Stepwise mutation of a minibinder against a Sel1 repeat family protein

The target was a Sel1 repeat family protein from Erysipelotrichaceae, or possibly one domain of it: MEESIKDQFLRTYRRESSFLDSIKQKAALGDENAMYQLGLCYYYGNYGVPKNNKTAFDWFIKAANLGHMIAQYYTGYCFEKSIGVPRNAVQRAKYYGLAAQQGFMNAQYEMGYLYEYGIGIEKDEKKLRKCFN

The starting design was a 92-residue helical minibinder: SEKEKEILKEKKEHIDEYIELAQEFIDIIKKIKEEKGEDDEEIKKILKKFKEMRKEMKKLRKKLKDQADYEKFLKLLKKKFKAIDKLGEILQ

Computed backbone of the complex, before any changes:
Amino acid sequence: MEESIKDQFLRTYRRESSFLDSIKQKAALGDENAMYQLGLCYYYGNYGVPKNNKTAFDWFIKAANLGHMIAQYYTGYCFEKSIGVPRNAVQRAKYYGLAAQQGFMNAQYEMGYLYEYGIGIEKDEKKLRKCFN
Amino acid sequence: SEKEKEILKEKKEHIDEYIELAQEFIDIIKKIKEEKGEDDEEIKKILKKFKEMRKEMKKLRKKLKDQADYEKFLKLLKKKFKAIDKLGEILQ
């Protein structure tokens, strides 16, 4: 019945880390939200994993290709800022476009800019107006 | 969208769990303080840090609206992990 302070610390520490174990398990089963959350874990270096942009990008793009809206935005962002992958304007526009089509406001904003200046995609005044309506 | 509402619910639950865990660490630190004495500056400093982090998590939870708010929580978790490591060293 008596729990030492050290034992209480170890139990609480394991609970702190249990979220990571859960999302690893779900990602292995193909859950795109879990893949997105793993991408975030490596992007920020959470739960004791070292920050790793390449690993973060790999998880983001896996989730993005399964249709995860926020992961599609992060994948476009990775191509824009060279996070774990070389910069690529065409891929930036592709993935921001996918997120924008799903209604993600941040991606719609980005697509407006890309259509206005023809970055990675042909200039398109009609689609530019759709991004801001 | 219904999908965005579901994602927001999961984020709220995630933050709520970690607010509870922050309190559990605070309770542990208070027990260490009782054993080592009220004058230990290292213990007072780490207790203050955990209380501040818990307060910050509660503020983020209350105003959680978008991905940027959730990302602030994720950055705080990294800071919290470092503080937990320090607490583990004190217990050695």

All structures and outcomes described here were computed, and none was measured. The binder met the target through helices 1 and 3. At one end of the site, target Ile5, Phe9, Thr12 and Tyr13 offered a largely nonpolar surface, bordered by the charges of Arg15 and Glu16. The site continued across target Phe19, Tyr47 and Tyr44 to Tyr36, Ile70 and Tyr74. Each step mutated the best binder so far, termed the reference, and was compared with it.

1. E10L and I84V altered a glutamate hydrogen-bonded to target Asn33 and an isoleucine lying against target Phe9, Tyr13 and Glu16. The result was a large predicted loss. Leu10 touched Asn33 without the hydrogen bond, and the shorter Val84 no longer reached Glu16. Either change may have been responsible.

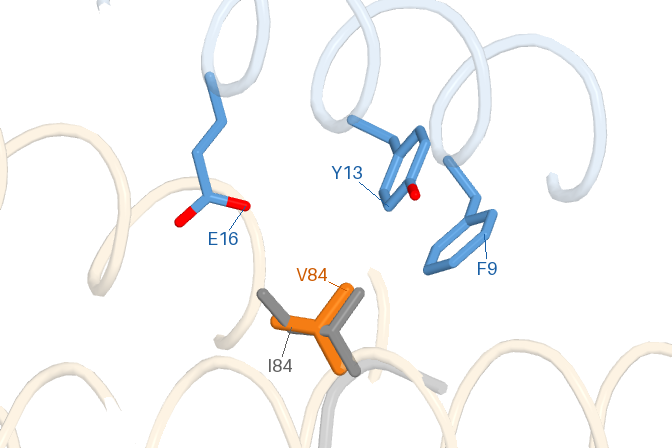
I84V is shown with the old side chain in gray, the new one in orange, and target Phe9, Tyr13 and Glu16 in blue. Dashes in these pictures mark polar contacts in a single prediction; a bond that most other predictions lack is treated as absent in the text.

2. E71K reversed the charge of a residue hydrogen-bonded to target Tyr44 and Tyr74, while K80I replaced the salt-bridge partner of target Glu16. Predicted binding was greatly reduced. The variant could not be placed reliably on the target, perhaps because neither new side chain could reproduce the original polar pairing.

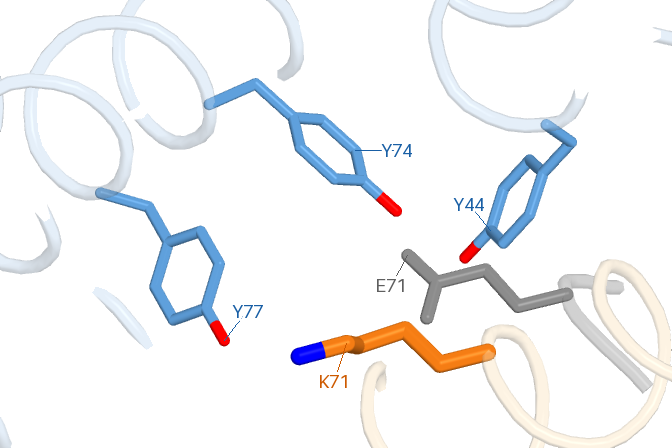
E71K is shown with target Tyr44, Tyr74 and Tyr77.

3. I28S and E35M changed helix 1, where Ile28 rested on target Gln8 and Phe9, and Glu35 on target Ile5. The variant scored far below the reference, and its binding geometry was uncertain. Serine was plausibly too small and polar to cover Phe9, although its effect was not isolated.

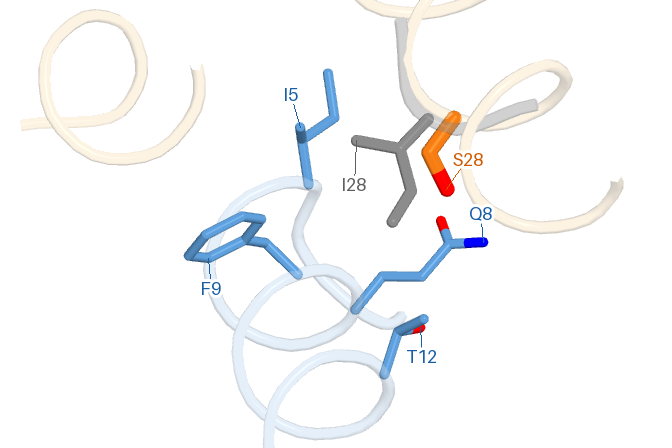
I28S is laid onto the reference pose beside target Ile5, Gln8, Phe9 and Thr12.

4. L21P, G88R and L91R were combined. Leu21 had contacted target Arg15, Gly88 had grazed target Phe9, and Leu91 had covered target Ile5 and Phe9. The set was predicted to be highly damaging, and no dependable model of the complex emerged. Proline may have disrupted helix 1, and the arginines may have brought unwelcome bulk and charge to a nonpolar patch.

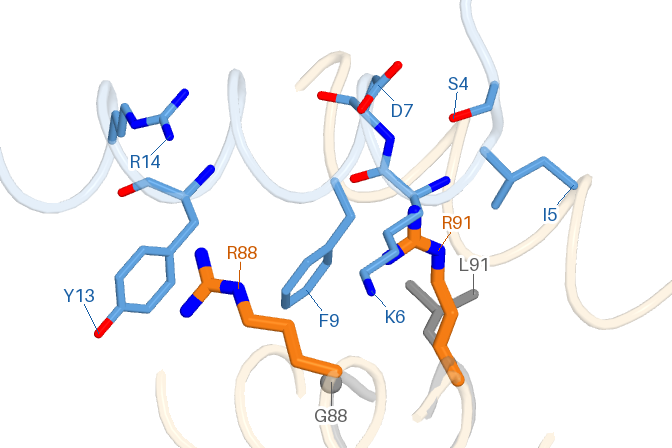
G88R and L91R are laid onto the reference pose near target Ile5, Lys6, Phe9 and Tyr13.

5. E24V, E35Y and F81Q affected, respectively, a salt bridge to target Arg15, a contact with target Ile5, and an aromatic ring set against target Tyr13, Tyr47 and Gly48. A large predicted loss followed, with the binder's placement unresolved. Removal of the salt bridge was one possible cause, but the mutations could not be separated.

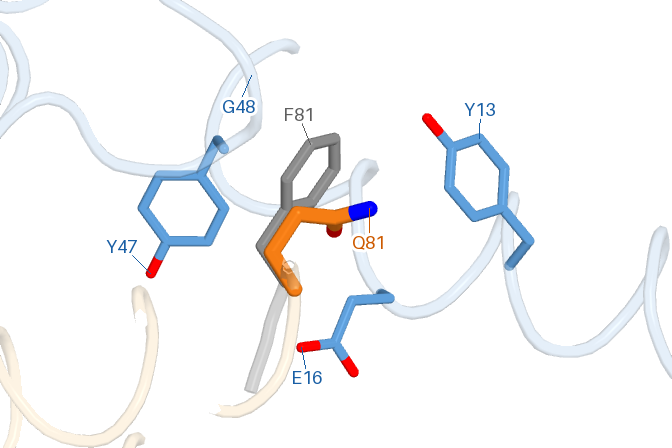
F81Q is laid onto the reference pose beside target Tyr13, Glu16, Tyr47 and Gly48.

6. S1G, F25Y and M53G came next. Phe25 lay against target Phe9, Thr12 and Glu16, whereas Ser1 and Met53 had no persistent target contact. The mutations were predicted to diminish binding sharply, leaving no trustworthy arrangement to inspect. The added hydroxyl may have fitted poorly, or glycine at position 53 may have destabilized helix 2.

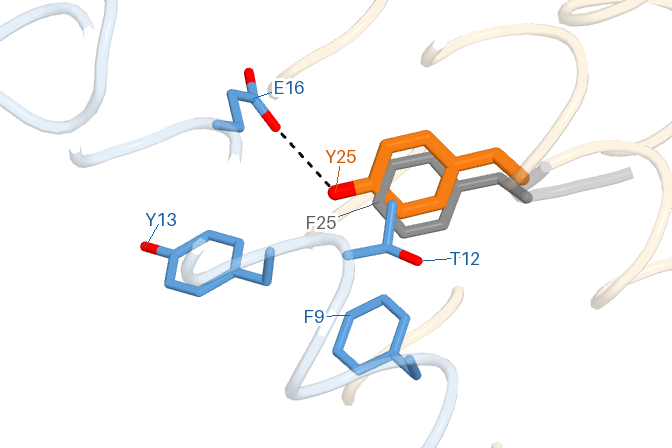
F25Y is shown with target Phe9, Thr12, Tyr13 and Glu16.

7. Q67E was paired with F81Q in helix 3. Gln67 had hydrogen-bonded to target Tyr36 and touched target Tyr74, while Phe81 lay on target Tyr13, Tyr47 and Gly48. The pair gave a large predicted gain and became the reference. Glu67 hydrogen-bonded to both Tyr36 and Tyr74 and contacted target Ile70, whereas Gln81 only brushed the target. Binder Lys11 also reached Tyr36, and binder Tyr70 hydrogen-bonded to target Gln37. A carboxylate accepting bonds from tyrosine hydroxyls was the likeliest benefit, and the ring at position 81 appeared dispensable in this setting.

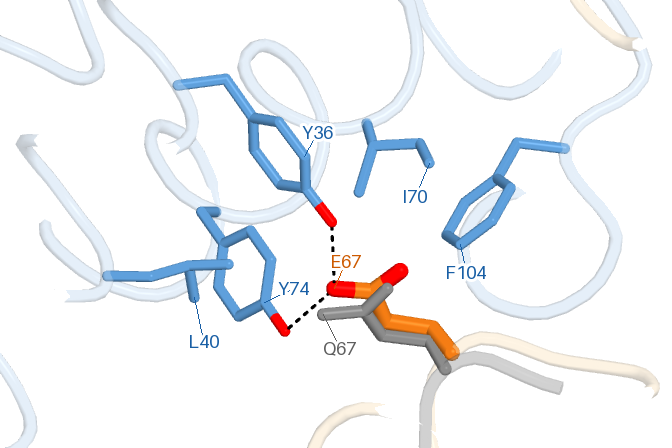
Q67E is shown with target Tyr36, Ile70 and Tyr74.

8. K11Q and E67D shortened the lysine resting on target Tyr36 and the glutamate bridging target Tyr36 and Tyr74. Predicted binding was much reduced. Gln11 made no lasting contact, and Asp67 kept Tyr74 and target Ile70 but lost the bond to Tyr36. Both mutations withdrew from that tyrosine, suggesting that reach mattered as well as charge.

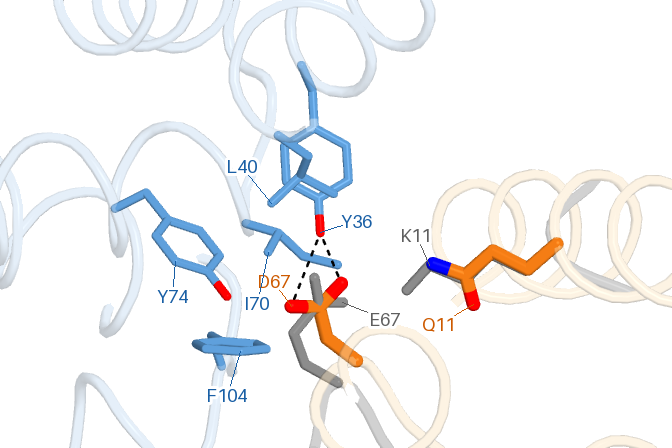
E67D and K11Q are shown with target Tyr36, Ile70 and Tyr74.

9. E4L, E71A and Q92S were introduced together. Glu4 had touched target Met69, Glu71 had contacted target Tyr44 and hydrogen-bonded to target Tyr74, and Gln92 had no stable partner. The set was predicted to be advantageous and was carried forward as the reference. Leu4 spread across target Met69, Ile70 and Phe104, and binder Lys11 gained a hydrogen bond to target Tyr36. Ala71 scarcely met Tyr44, and Ser92 remained free. Covering the hydrophobic patch with leucine probably outweighed the bond lost at position 71.

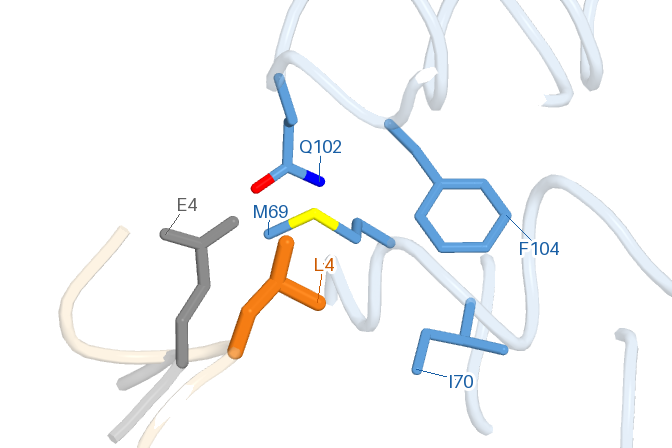
E4L is shown with target Met69, Ile70 and Phe104.

10. L74I and K80M replaced a leucine seated on target Leu40 and Tyr44 and the lysine paired with target Glu16. This variant scored far below the reference. Ile74 retained Tyr44 and a backbone hydrogen bond to target Asn46 but lost Leu40, and Met80 disengaged from the target. The missing salt bridge, the altered branching at position 74, or both could have accounted for the loss.

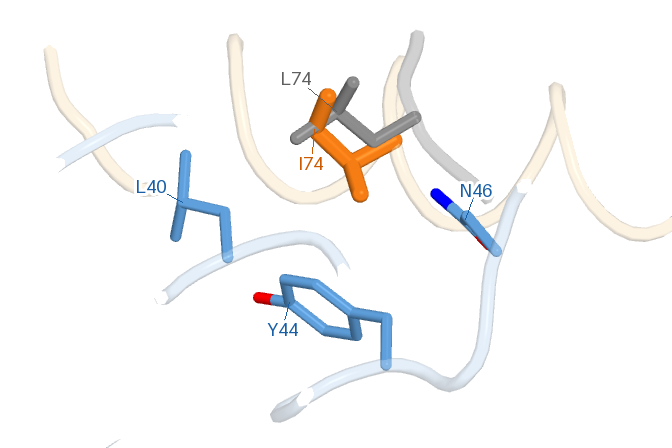
L74I is shown with target Leu40, Tyr44 and Asn46.

11. F25I, E35S and K80E were applied where Phe25 covered target Phe9 and Thr12, Glu35 touched target Ile5, and Lys80 paired with target Glu16. The predicted loss was large. Ile25 kept the same neighbors, but neither Ser35 nor Glu80 held a contact. Placing a negative charge near Glu16 was a likely contributor, and the smaller residue at position 25 may have added to it.

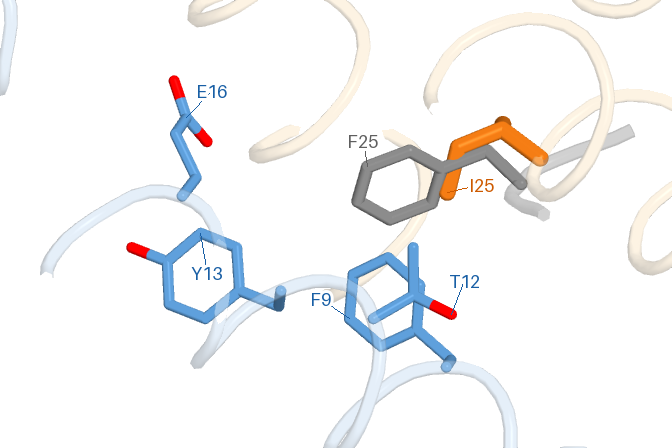
F25I is shown with target Phe9, Thr12, Tyr13 and Glu16.

12. Y70H and I84M followed. Tyr70 had hydrogen-bonded to target Gln37 and leaned on target Leu40, while Ile84 met target Phe9, Tyr13 and Glu16. Predicted binding was essentially unchanged, and the reference was retained. His70 made only marginal contacts, and Met84 kept Tyr13 and Glu16 but not Phe9. New hydrogen bonds from binder Gln81 and Asp85 to Tyr13 may have offset these losses.

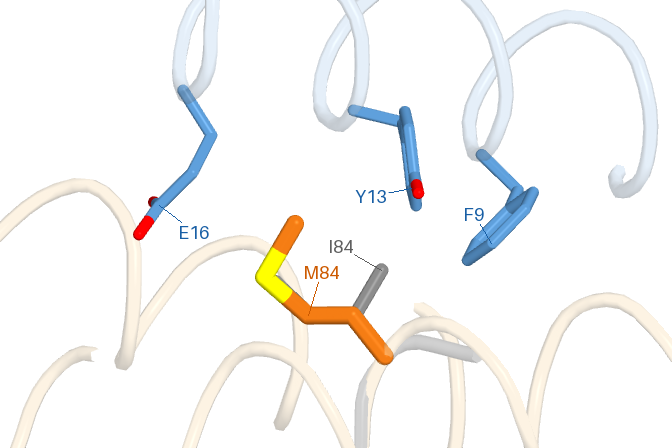
I84M is shown with target Phe9, Tyr13 and Glu16.

13. Y18Q and E35M changed a tyrosine that bonded to the backbone of target Glu16 and contacted target Phe19 and Tyr47, and the glutamate beside target Ile5. The pair was predicted to be tolerated, scoring about level with the reference, which stayed in place. Gln18 hydrogen-bonded to Tyr47, perhaps compensating for the missing ring, and Met35 still touched Ile5. Tolerance of E35M here pointed to I28S as the likelier cause of the loss in step 3.

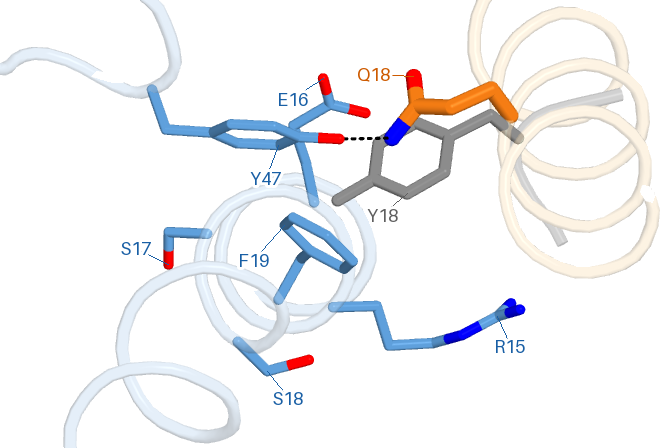
Y18Q is shown with target Glu16, Phe19 and Tyr47.

14. E10A and K80L substituted nonpolar residues for the hydrogen-bond partner of target Asn33 and the salt-bridge partner of target Glu16. They were predicted to diminish binding. Ala10 hardly reached Asn33, and Leu80 found no regular partner. As in earlier steps at these positions, nonpolar side chains seemed unable to replace the polar interactions, although neither position was tested alone.

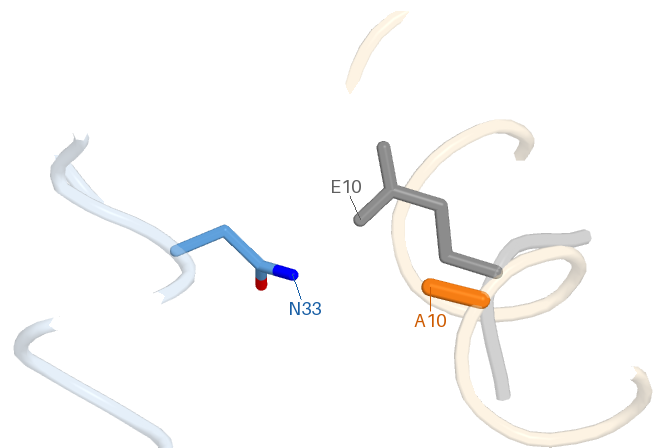
E10A is shown with target Asn33.

15. K11R, L74E and I84V involved the lysine bonded to target Tyr36, the leucine on target Leu40 and Tyr44, and the isoleucine on target Phe9, Tyr13 and Glu16. The variant scored below the reference. Arg11 kept the hydrogen bond but not the packing, and Val84 again lost Glu16. Glu74 gained hydrogen bonds to target Asn46 and Tyr47 but left Leu40, and those bonds may not have repaid the cost of partly burying a charge.

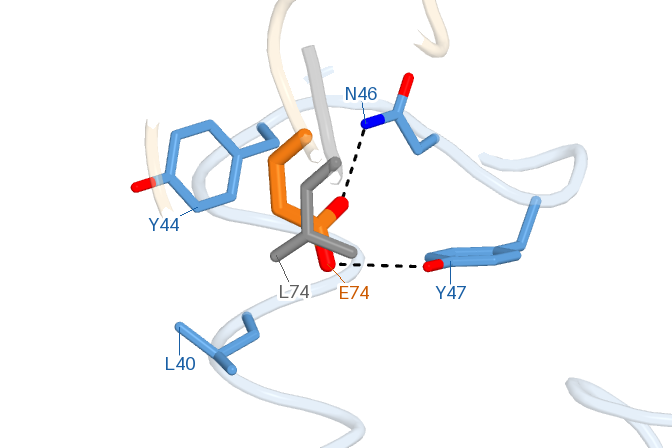
L74E is shown with target Leu40, Tyr44, Asn46 and Tyr47.

16. L21A and I28L altered residues lying against target Arg15 and against target Gln8 and Phe9, respectively. Predicted binding was strongly reduced. Ala21 touched target Glu16 instead of Arg15, while Leu28 kept its neighbors and added target Ile5. Uncovering the aliphatic part of Arg15 may have mattered, but the contacts did not readily explain so large a loss.

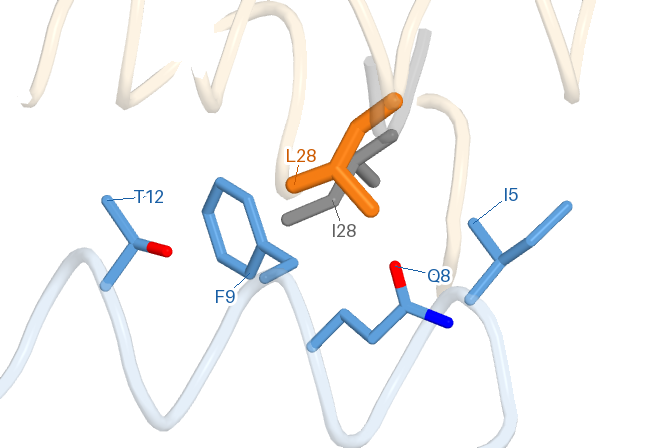
I28L is shown with target Ile5, Gln8, Phe9 and Thr12.

17. E20D, E24N and L87M were made together. Glu20 had only skimmed target Arg15, Glu24 had formed a salt bridge with it, and Leu87 had rested on target Phe9. The combination was predicted to be severely damaging. Asp20 took over the salt bridge, Asn24 kept only faint contacts, and Met87 stayed on Phe9. A bridge from position 20 may have been a poor substitute, though packing was also lost at binder Tyr18, Tyr70 and Lys78.

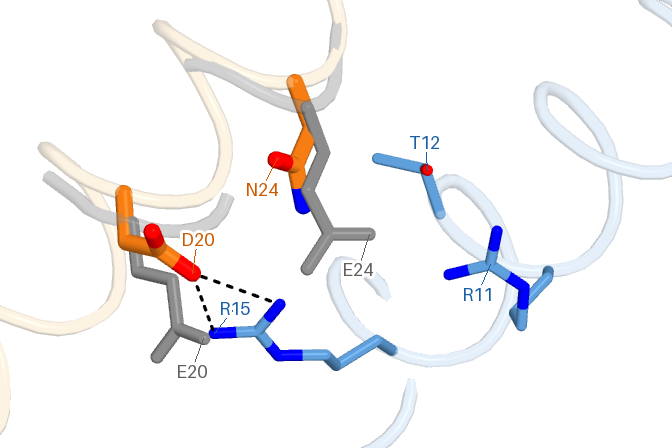
E24N and E20D are shown with target Arg11, Thr12 and Arg15.

The best design overall came from step 9 and carried E4L, Q67E, E71A, F81Q and Q92S. It scored far above the starting design, and its interface was predicted with confidence.

Final sequence: SEKLKEILKEKKEHIDEYIELAQEFIDIIKKIKEEKGEDDEEIKKILKKFKEMRKEMKKLRKKLKDEADYAKFLKLLKKKQKAIDKLGEILS

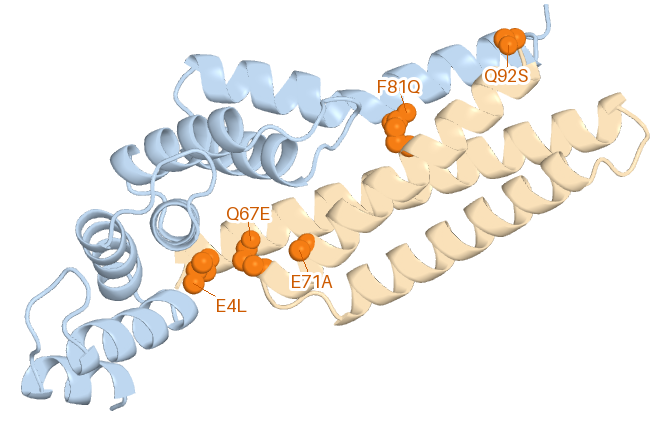
The final complex is shown with the target in pale blue, the binder in pale orange, and side chains that differ from the start as orange spheres.

Taken together, the predictions favored glutamate at binder position 67, long enough to bridge target Tyr36 and Tyr74, supported by lysine at 11 and by leucine at 4 over target Met69, Ile70 and Phe104. They also favored keeping binder Lys80 opposite target Glu16, binder Glu24 opposite target Arg15, and binder Glu10 beside target Asn33. Hydrophobic contact was carried by binder Phe25, Ile28, Ile84, Leu87 and Leu91 around target Phe9, by binder Leu21 on target Arg15, and by binder Leu74 on target Leu40 and Tyr44. Binder positions 18, 35, 70, 71 and 81 accepted substitutions in some combinations, and position 84 accepted methionine.

Because mutations always came in groups, these assignments remained inferences. On that basis, the predictions argued against breaking either salt bridge, shortening the side chains at 21, 67 or 84, placing polar or charged residues over target Phe9, and putting proline or glycine within the helices. Even conservative exchanges accompanied large predicted losses, suggesting that this target required the length and shape of a side chain to match as well as its chemistry.